User: The target is a ribosome-associated protein from Actinomycetes, possibly just one domain of it.

Target sequence: MGDDGGVKIRDPQPGALPEPEPVPIRDESIRLGQFLKLANLADDGVRARELVTAGDVLVNGRTETRRGRQLTRGDRVTVRGPGGAQSAVVG

Starting antibody Fv: VH: EVKLVESGGGLVQPGGSLKLSCATSGFTFSNYAMYWVRQNSEKRLEWVAFIVDTGSVAFYADIVKGRFTISRDNAKNTLYLQMSRLKSEDTAMYYCTREALYAISARFFVFAFADWGQGTLVTVSA VL: DIQMTQTTSSLSASLGDRVTISCRASQDINSYLNWYQQKPDGTVKLLIFYASSLQSGVPSRFSGSGSGTDYSLTISNLEQEDIATYFCQQDYGRALTFGGGTKLEIL

Here is the predicted structure of the unmutated complex.
Amino acid sequence: MGDDGGVKIRDPQPGALPEPEPVPIRDESIRLGQFLKLANLADDGVRARELVTAGDVLVNGRTETRRGRQLTRGDRVTVRGPGGAQSAVVG
Amino acid sequence: EVKLVESGGGLVQPGGSLKLSCATSGFTFSNYAMYWVRQNSEKRLEWVAFIVDTGSVAFYADIVKGRFTISRDNAKNTLYLQMSRLKSEDTAMYYCTREALYAISARFFVFAFADWGQGTLVTVSA
Amino acid sequence: DIQMTQTTSSLSASLGDRVTISCRASQDINSYLNWYQQKPDGTVKLLIFYASSLQSGVPSRFSGSGSGTDYSLTISNLEQEDIATYFCQQDYGRALTFGGGTKLEIL
Repeated sequence: MGDDGGVKIRDPQPGALPEPEPVPIRDESIRLGQFLKLANLADDGVRARELVTAGDVLVNGRTETRRGRQLTRGDRVTVRGPGGAQSAVVG
Repeated sequence: EVKLVESGGGLVQPGGSLKLSCATSGFTFSNYAMYWVRQNSEKRLEWVAFIVDTGSVAFYADIVKGRFTISRDNAKNTLYLQMSRLKSEDTAMYYCTREALYAISARFFVFAFADWGQGTLVTVSA
Repeated sequence: DIQMTQTTSSLSASLGDRVTISCRASQDINSYLNWYQQKPDGTVKLLIFYASSLQSGVPSRFSGSGSGTDYSLTISNLEQEDIATYFCQQDYGRALTFGGGTKLEIL
């Protein structure tokens, strides 16, 4: 079968990096816009809204345009930025 | 086994319209952002348009903004480019490409055009 | 927009040679640079992403290097199948741009 199941993640460069610590949340879930701020992927709510509405935010490899999307532990949030993308995992 | 097959190119007069299609197979189309990239007669490659996996957001190169519309039908695994008010400088081979996201580290990712179709030729000539 | 310059438009070499193709950006692109191979039939493949990372299935004789504004693609032990045009592409800005290409011919 072909490689098909979402965003393709290539193996890391030689010398594997440690897995990042998840960004802990207090409750069972968190809204995407709040998590972007908590994880320092957006400086404030205005920036978080801009990123989400521009299609620059992925949740588990899929574009999410709703700031109110509920996230649970294990969800990966990726933000497109200048030159690449940065991710955080809900913990 | 990824396949991207463009079609719909041809000869068209300035001011005309044309709709390109890119039929895809071998991957879950709805999970991937897609691009149109063109190669002009001088062999220069130019990005044309980008659309996110859901189809909800699109971006365009300035030189085509307002004239071209990228769209996708995720049920039919097909990417489209509607071209209007065509100009001679739009003459090019048009490629559809699949964006892939590559991990450099656990937190850092980059993008590249992982798969390209064979292209479809658009010629705009009086 | 960020301009990408490949000053060598055409390059000739012999089988088994080592060749280096240069690419320069008009500003620092922090290694957000990809290399593509276009065969004479028009087929395009990704070779290198993030300046130096090798795409799956690409022979190890291909390598990428550089940082800042200056980048290179190196092909060691040149083979007949390497006849192609090679393009660099920056992925630093929203407006993605390509170099003009370097056509490689084998004597």

Where do they meet?

Model: Numbering is sequential along each chain; I mark binder residues VH or VL, and unmarked residues are the target's. VH CDR-H3 lies along the A85–S87 strand and reaches I9, R10, P20 and R80. CDR-H2 meets A54, G55, R62 and T63, while VL touches D56, G83 and G84. All structures and binding outcomes here are computed by a model, not measured.

User: What does the first trial, F to I at VH position 108, do?

Model: VH F108 only grazes A85. Predicted affinity is unchanged, and isoleucine makes the same faint contact.

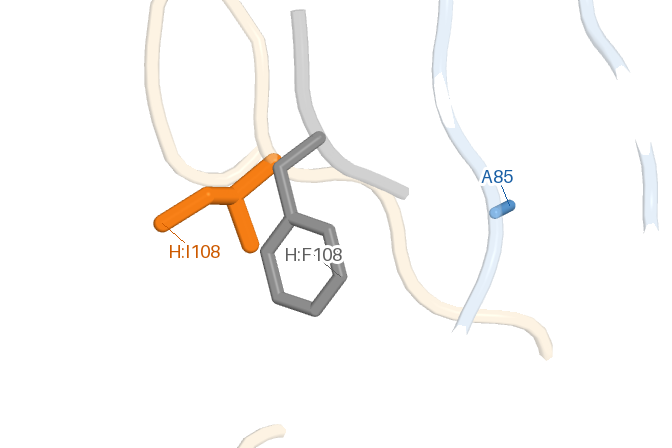
F to I at VH position 108 near A85, with the old side chain gray, the new one orange and target residues blue. Each close-up shows one of several predicted models, with close polar atoms joined by dashes; the description keeps to bonds found in a majority of the models.

User: What about T to L at VH position 28 with F to Y at VH position 109?

Model: VH T28 has no lasting contact; VH F109 rests on I9 and S87 and forms a backbone hydrogen bond with A85. The pair is predicted to bind about equally well. Tyrosine shifts its packing to A85 and keeps the backbone bond, which may matter more than the side chain.

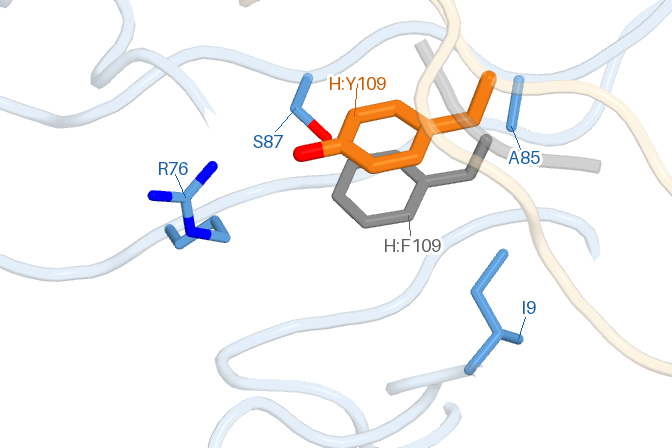
F to Y at VH position 109, with I9, A85 and S87.

User: And V to I at VH position 52?

Model: VH V52 sits against T63. The substitution is predicted to weaken binding greatly. No reliable pose emerges, perhaps because there is no room for another carbon.

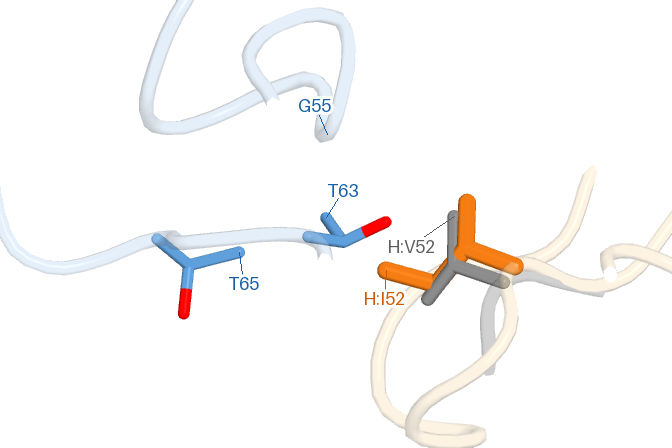
V to I at VH position 52, with G55, T63 and T65.

User: F to Y at VH position 27, plus A to V at VH position 103?

Model: VH F27 is off the interface, and VH A103 brushes I9. Predicted affinity holds level, although the valine now leans on I9.

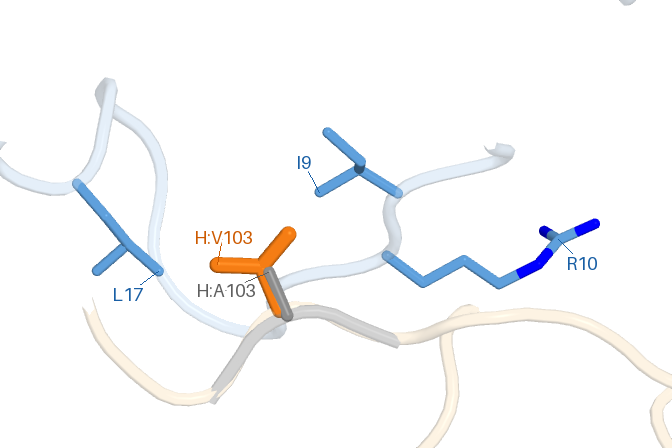
A to V at VH position 103, with I9, R10 and L17.

User: How does L to M at VL position 54 fare?

Model: VL L54 makes no regular contact, and the substitution is expected neither to help nor to hurt. Methionine just reaches D11, and VH gains apparently inconsequential contacts with G5 and V7.

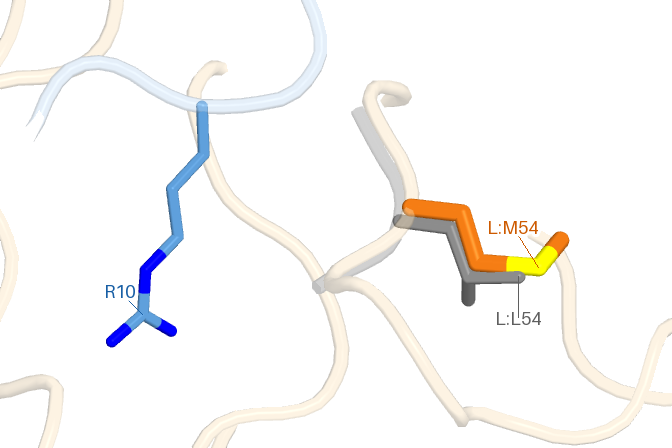
L to M at VL position 54, near R10.

User: And L to M at VH position 101?

Model: VH L101 loosely touches V7 through R10, L58 and A85. Predicted affinity rises, making this the incumbent, the best design so far. Methionine settles against L58; its flexible, unbranched chain probably reaches that hydrophobic surface more easily.

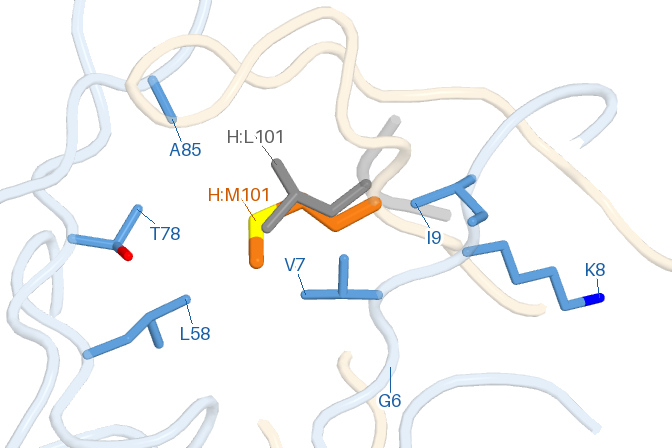
L to M at VH position 101, with V7, I9, L58 and A85.

User: What happens with V to E at VH position 57?

Model: VH V57 lies against A54. The variant is predicted to bind far worse. The pose moves and glutamate only skims T53, A54 and G55, an uncharged patch that likely offers its carboxylate little compensation for lost water.

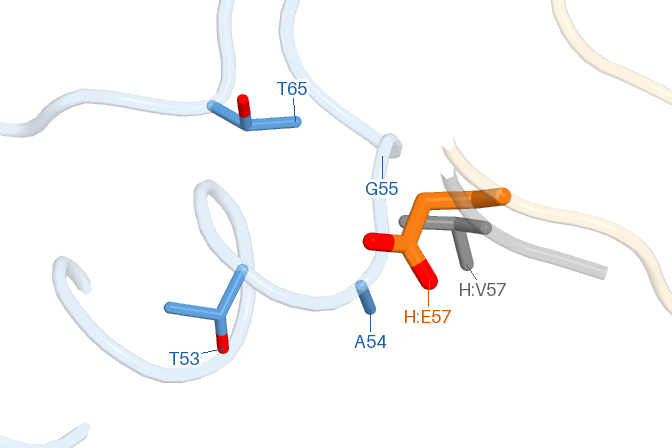
V to E at VH position 57, with T53, A54 and G55.

User: S to E at VH position 105, with S to D at VL position 53?

Model: VH S105 is clear of the target, while VL S53 touches R10. Together they are expected to hurt. Neither acid finds a stable partner, and that R10 contact disappears, but the blame can't be assigned to either.

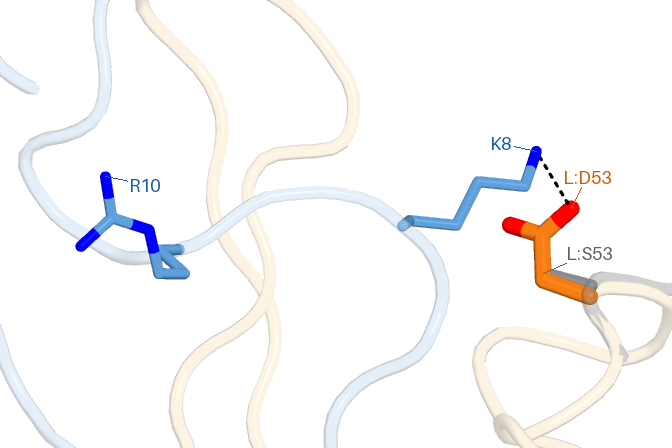
S to D at VL position 53, with K8 and R10.

User: What about D to Y at VH position 53?

Model: VH D53 nestles against T63, hydrogen bonding to its backbone and side chain. Predicted affinity falls steeply, and the model finds no convincing pose. A bulky ring presumably cannot reproduce those short polar links.

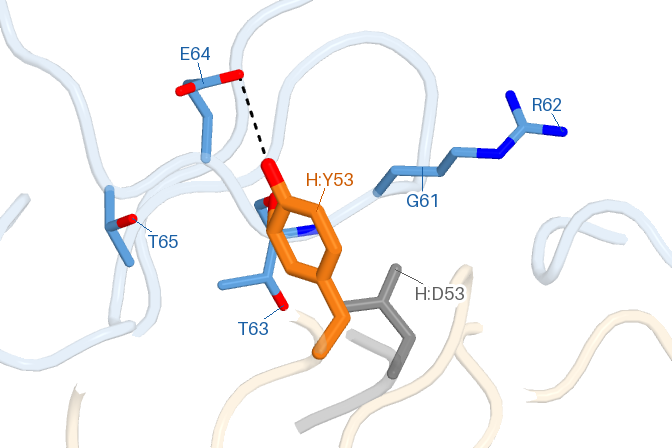
D to Y at VH position 53, with R62 and T63.

User: And S to R at VL position 53?

Model: VL S53 still touches R10 in the incumbent. Arginine is predicted to bind much the same despite making no lasting contact, so the serine's contact seems dispensable.

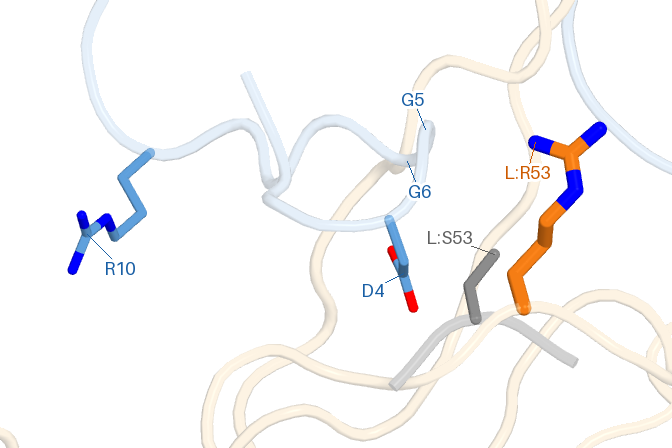
S to R at VL position 53, with D4, G6 and R10.

User: A to Y at VH position 103, alongside D to S at VL position 91?

Model: VH A103 lightly touches V7, K8, I9 and L17; VL D91 has no regular partner. Predicted affinity stays put. Tyrosine covers V7 and L17 and serine grazes G83, while VL Y32 loses its hydrogen bond to G83, so gains and losses may cancel.

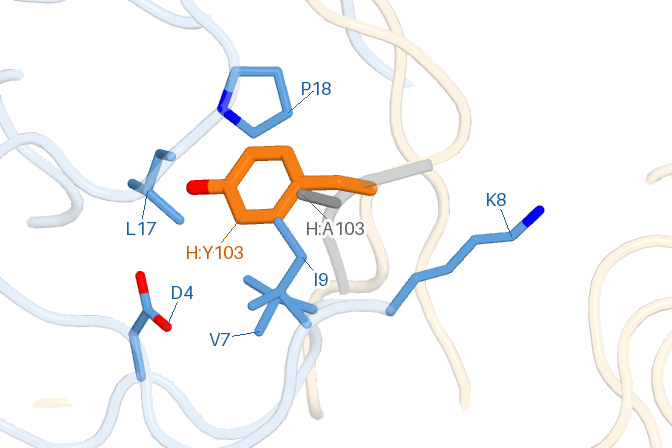
A to Y at VH position 103, with V7, I9 and L17.

User: What does Y to V at VL position 32 do?

Model: VL Y32 lies over G83 and G84 and hydrogen bonds to the G83 backbone. The substitution is predicted to strengthen binding greatly, and this becomes the incumbent. Valine keeps contact with G83, the pose shifts, and VH F108 now rests on both glycines. The smaller side chain plausibly lets this loop fit closer to CDR-H3.

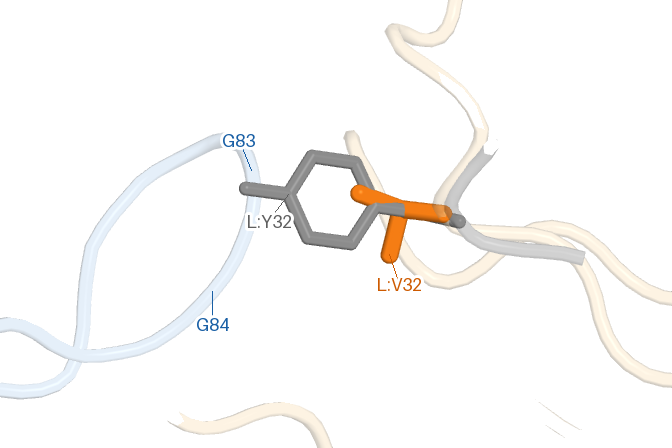
Y to V at VL position 32, with G83 and G84.

User: A to M at VH position 103, with F to N at VH position 109?

Model: VH A103 grazes L17; VH F109 contacts S87 and bonds to the A85 backbone. Predicted affinity is essentially unchanged. In a shifted pose, methionine meets P18, and asparagine hydrogen bonds to S87 while keeping the backbone link. That may offset losing the ring.

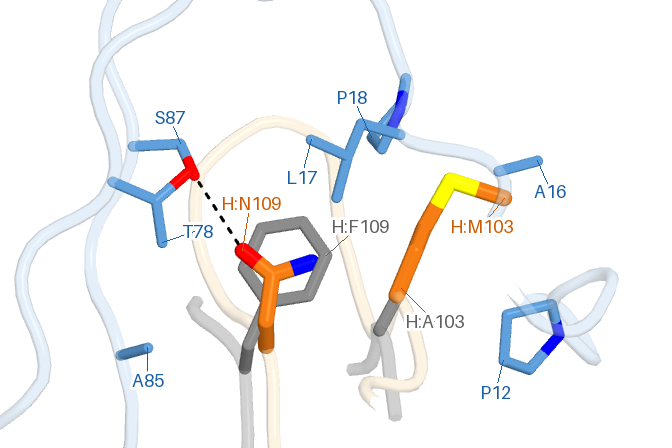
F to N at VH position 109 and A to M at VH position 103, with P18, A85 and S87.

User: S to N at VL position 53, with G to D at VL position 93?

Model: Neither old residue now holds a contact. The pair is expected to help, and both carry forward into the new incumbent. Asparagine lies against K8 and hydrogen bonds to it; aspartate stays off the target. As the pose adjusts, VH A103 meets P18, VH F109 meets L17 and VL Y92 meets P82. The K8 bond is a plausible cause, but neither substitution is tested alone.

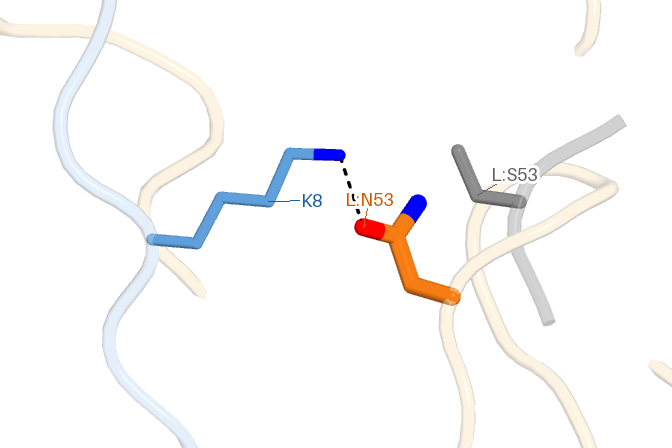
S to N at VL position 53, beside K8.

User: What about A to Y at VH position 33, with V to K at VL position 32?

Model: VH A33 brushes R80, and VL V32 sits on G83. This design is predicted to bind much worse. Lysine still touches G83, while tyrosine hydrogen bonds to G55 and T63 and presses on L58 and R80. However, the pose moves, separating VH F50 from R80 and CDR-H3 from L17 and P18. Either larger side chain could be disrupting the fit.

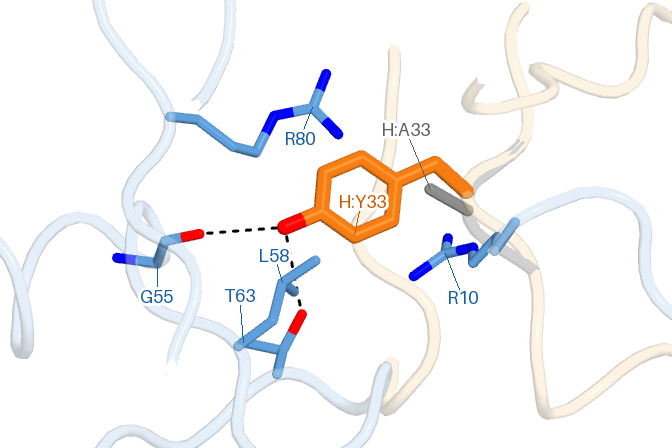
A to Y at VH position 33, with G55, L58, T63 and R80.

User: And S to N at VL position 56?

Model: VL S56 rests against R10. The substitution is predicted to leave binding about the same, though the pose shifts, asparagine loses R10, and CDR-H3 slips off L17 and P18.

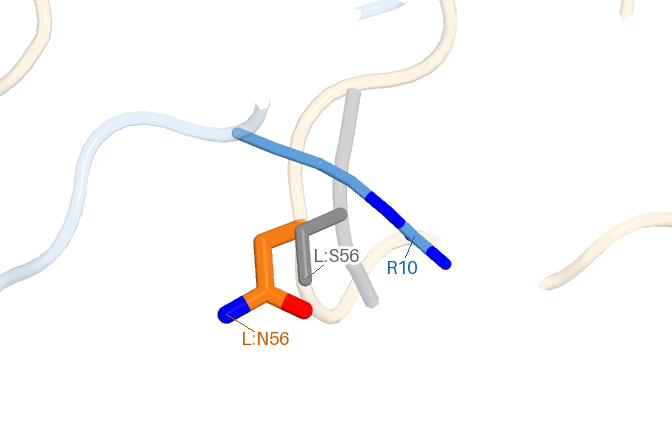
S to N at VL position 56, near R10.

User: S to L at that same VL position 56?

Model: This replaces the same serine against R10, and predicted affinity is again level. Leucine only skims R10, and a shifted pose again drops L17 and P18, suggesting that these contacts contribute little.

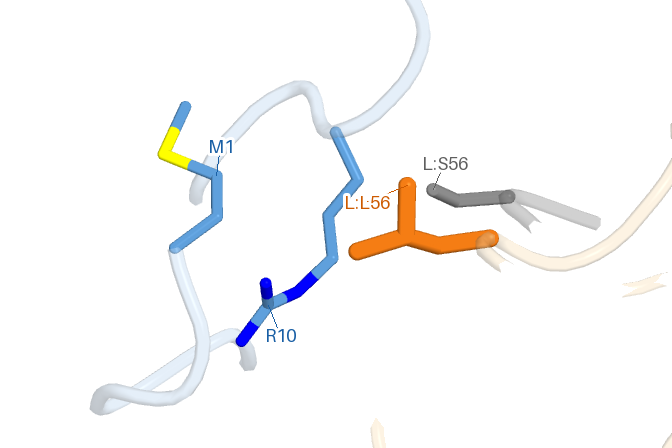
S to L at VL position 56, with M1 and R10.

User: How about D to H at VH position 53?

Model: In the incumbent, VH D53 forms a salt bridge with R62 and hydrogen bonds to T63. Histidine is expected to hurt badly. It touches both residues without those bonds, and contacts with R80, G55 and P18 are lost elsewhere. As with tyrosine, a ring seems a poor replacement for the compact carboxylate.

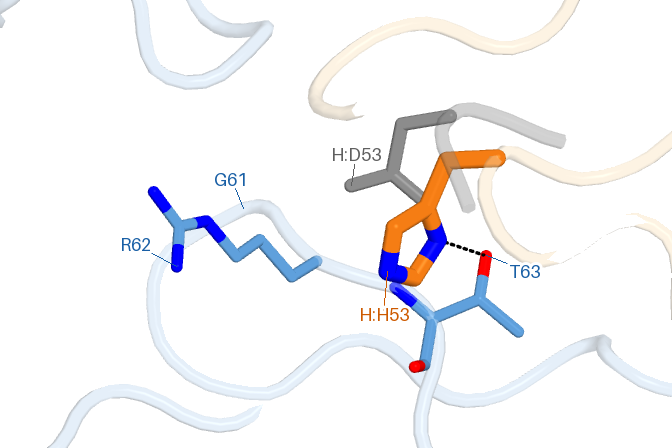
D to H at VH position 53, with G61, R62 and T63.

User: Which design is best overall, and what does this target want?

Model: The best combines L to M at VH position 101 with, in VL, Y to V at position 32, S to N at position 53 and G to D at position 93. It is predicted to bind far better than the start, with a confidently modelled interface.

Final sequences: VH: EVKLVESGGGLVQPGGSLKLSCATSGFTFSNYAMYWVRQNSEKRLEWVAFIVDTGSVAFYADIVKGRFTISRDNAKNTLYLQMSRLKSEDTAMYYCTREAMYAISARFFVFAFADWGQGTLVTVSA VL: DIQMTQTTSSLSASLGDRVTISCRASQDINSVLNWYQQKPDGTVKLLIFYASNLQSGVPSRFSGSGSGTDYSLTISNLEQEDIATYFCQQDYDRALTFGGGTKLEIL

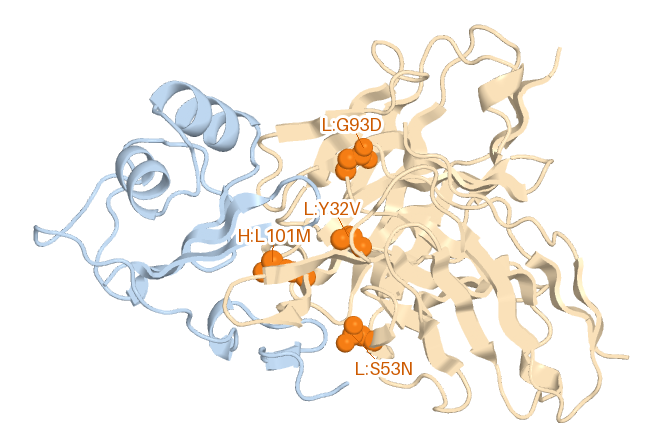
The final complex, with the target pale blue, the binder pale orange and side chains that differ from the start as orange spheres.

The predictions favor preserving CDR-H2: aspartate at VH position 53 for R62 and T63, and valines at VH positions 52 and 57 for T63 and A54. They also favor flexible, hydrophobic methionine at VH position 101 against L58, and compact valine at VL position 32, leaving VH F108 access to G83 and G84. Asparagine at VL position 53 appears to suit K8, with the evidence limited to its pairing with VL D93.

CDR-H3's backbone bonds to A85 and S87 persist from start to finish, as do the salt bridges from VH E99 to R80 and VL R94 to D56, though their importance isn't tested directly. VH positions 103 and 109 and VL position 56 look tolerant.

The predictions argue against extra bulk at VH position 52, rings at VH position 53, an acid at VH position 57, and combining VH Y33 with VL K32 or VH E105 with VL D53.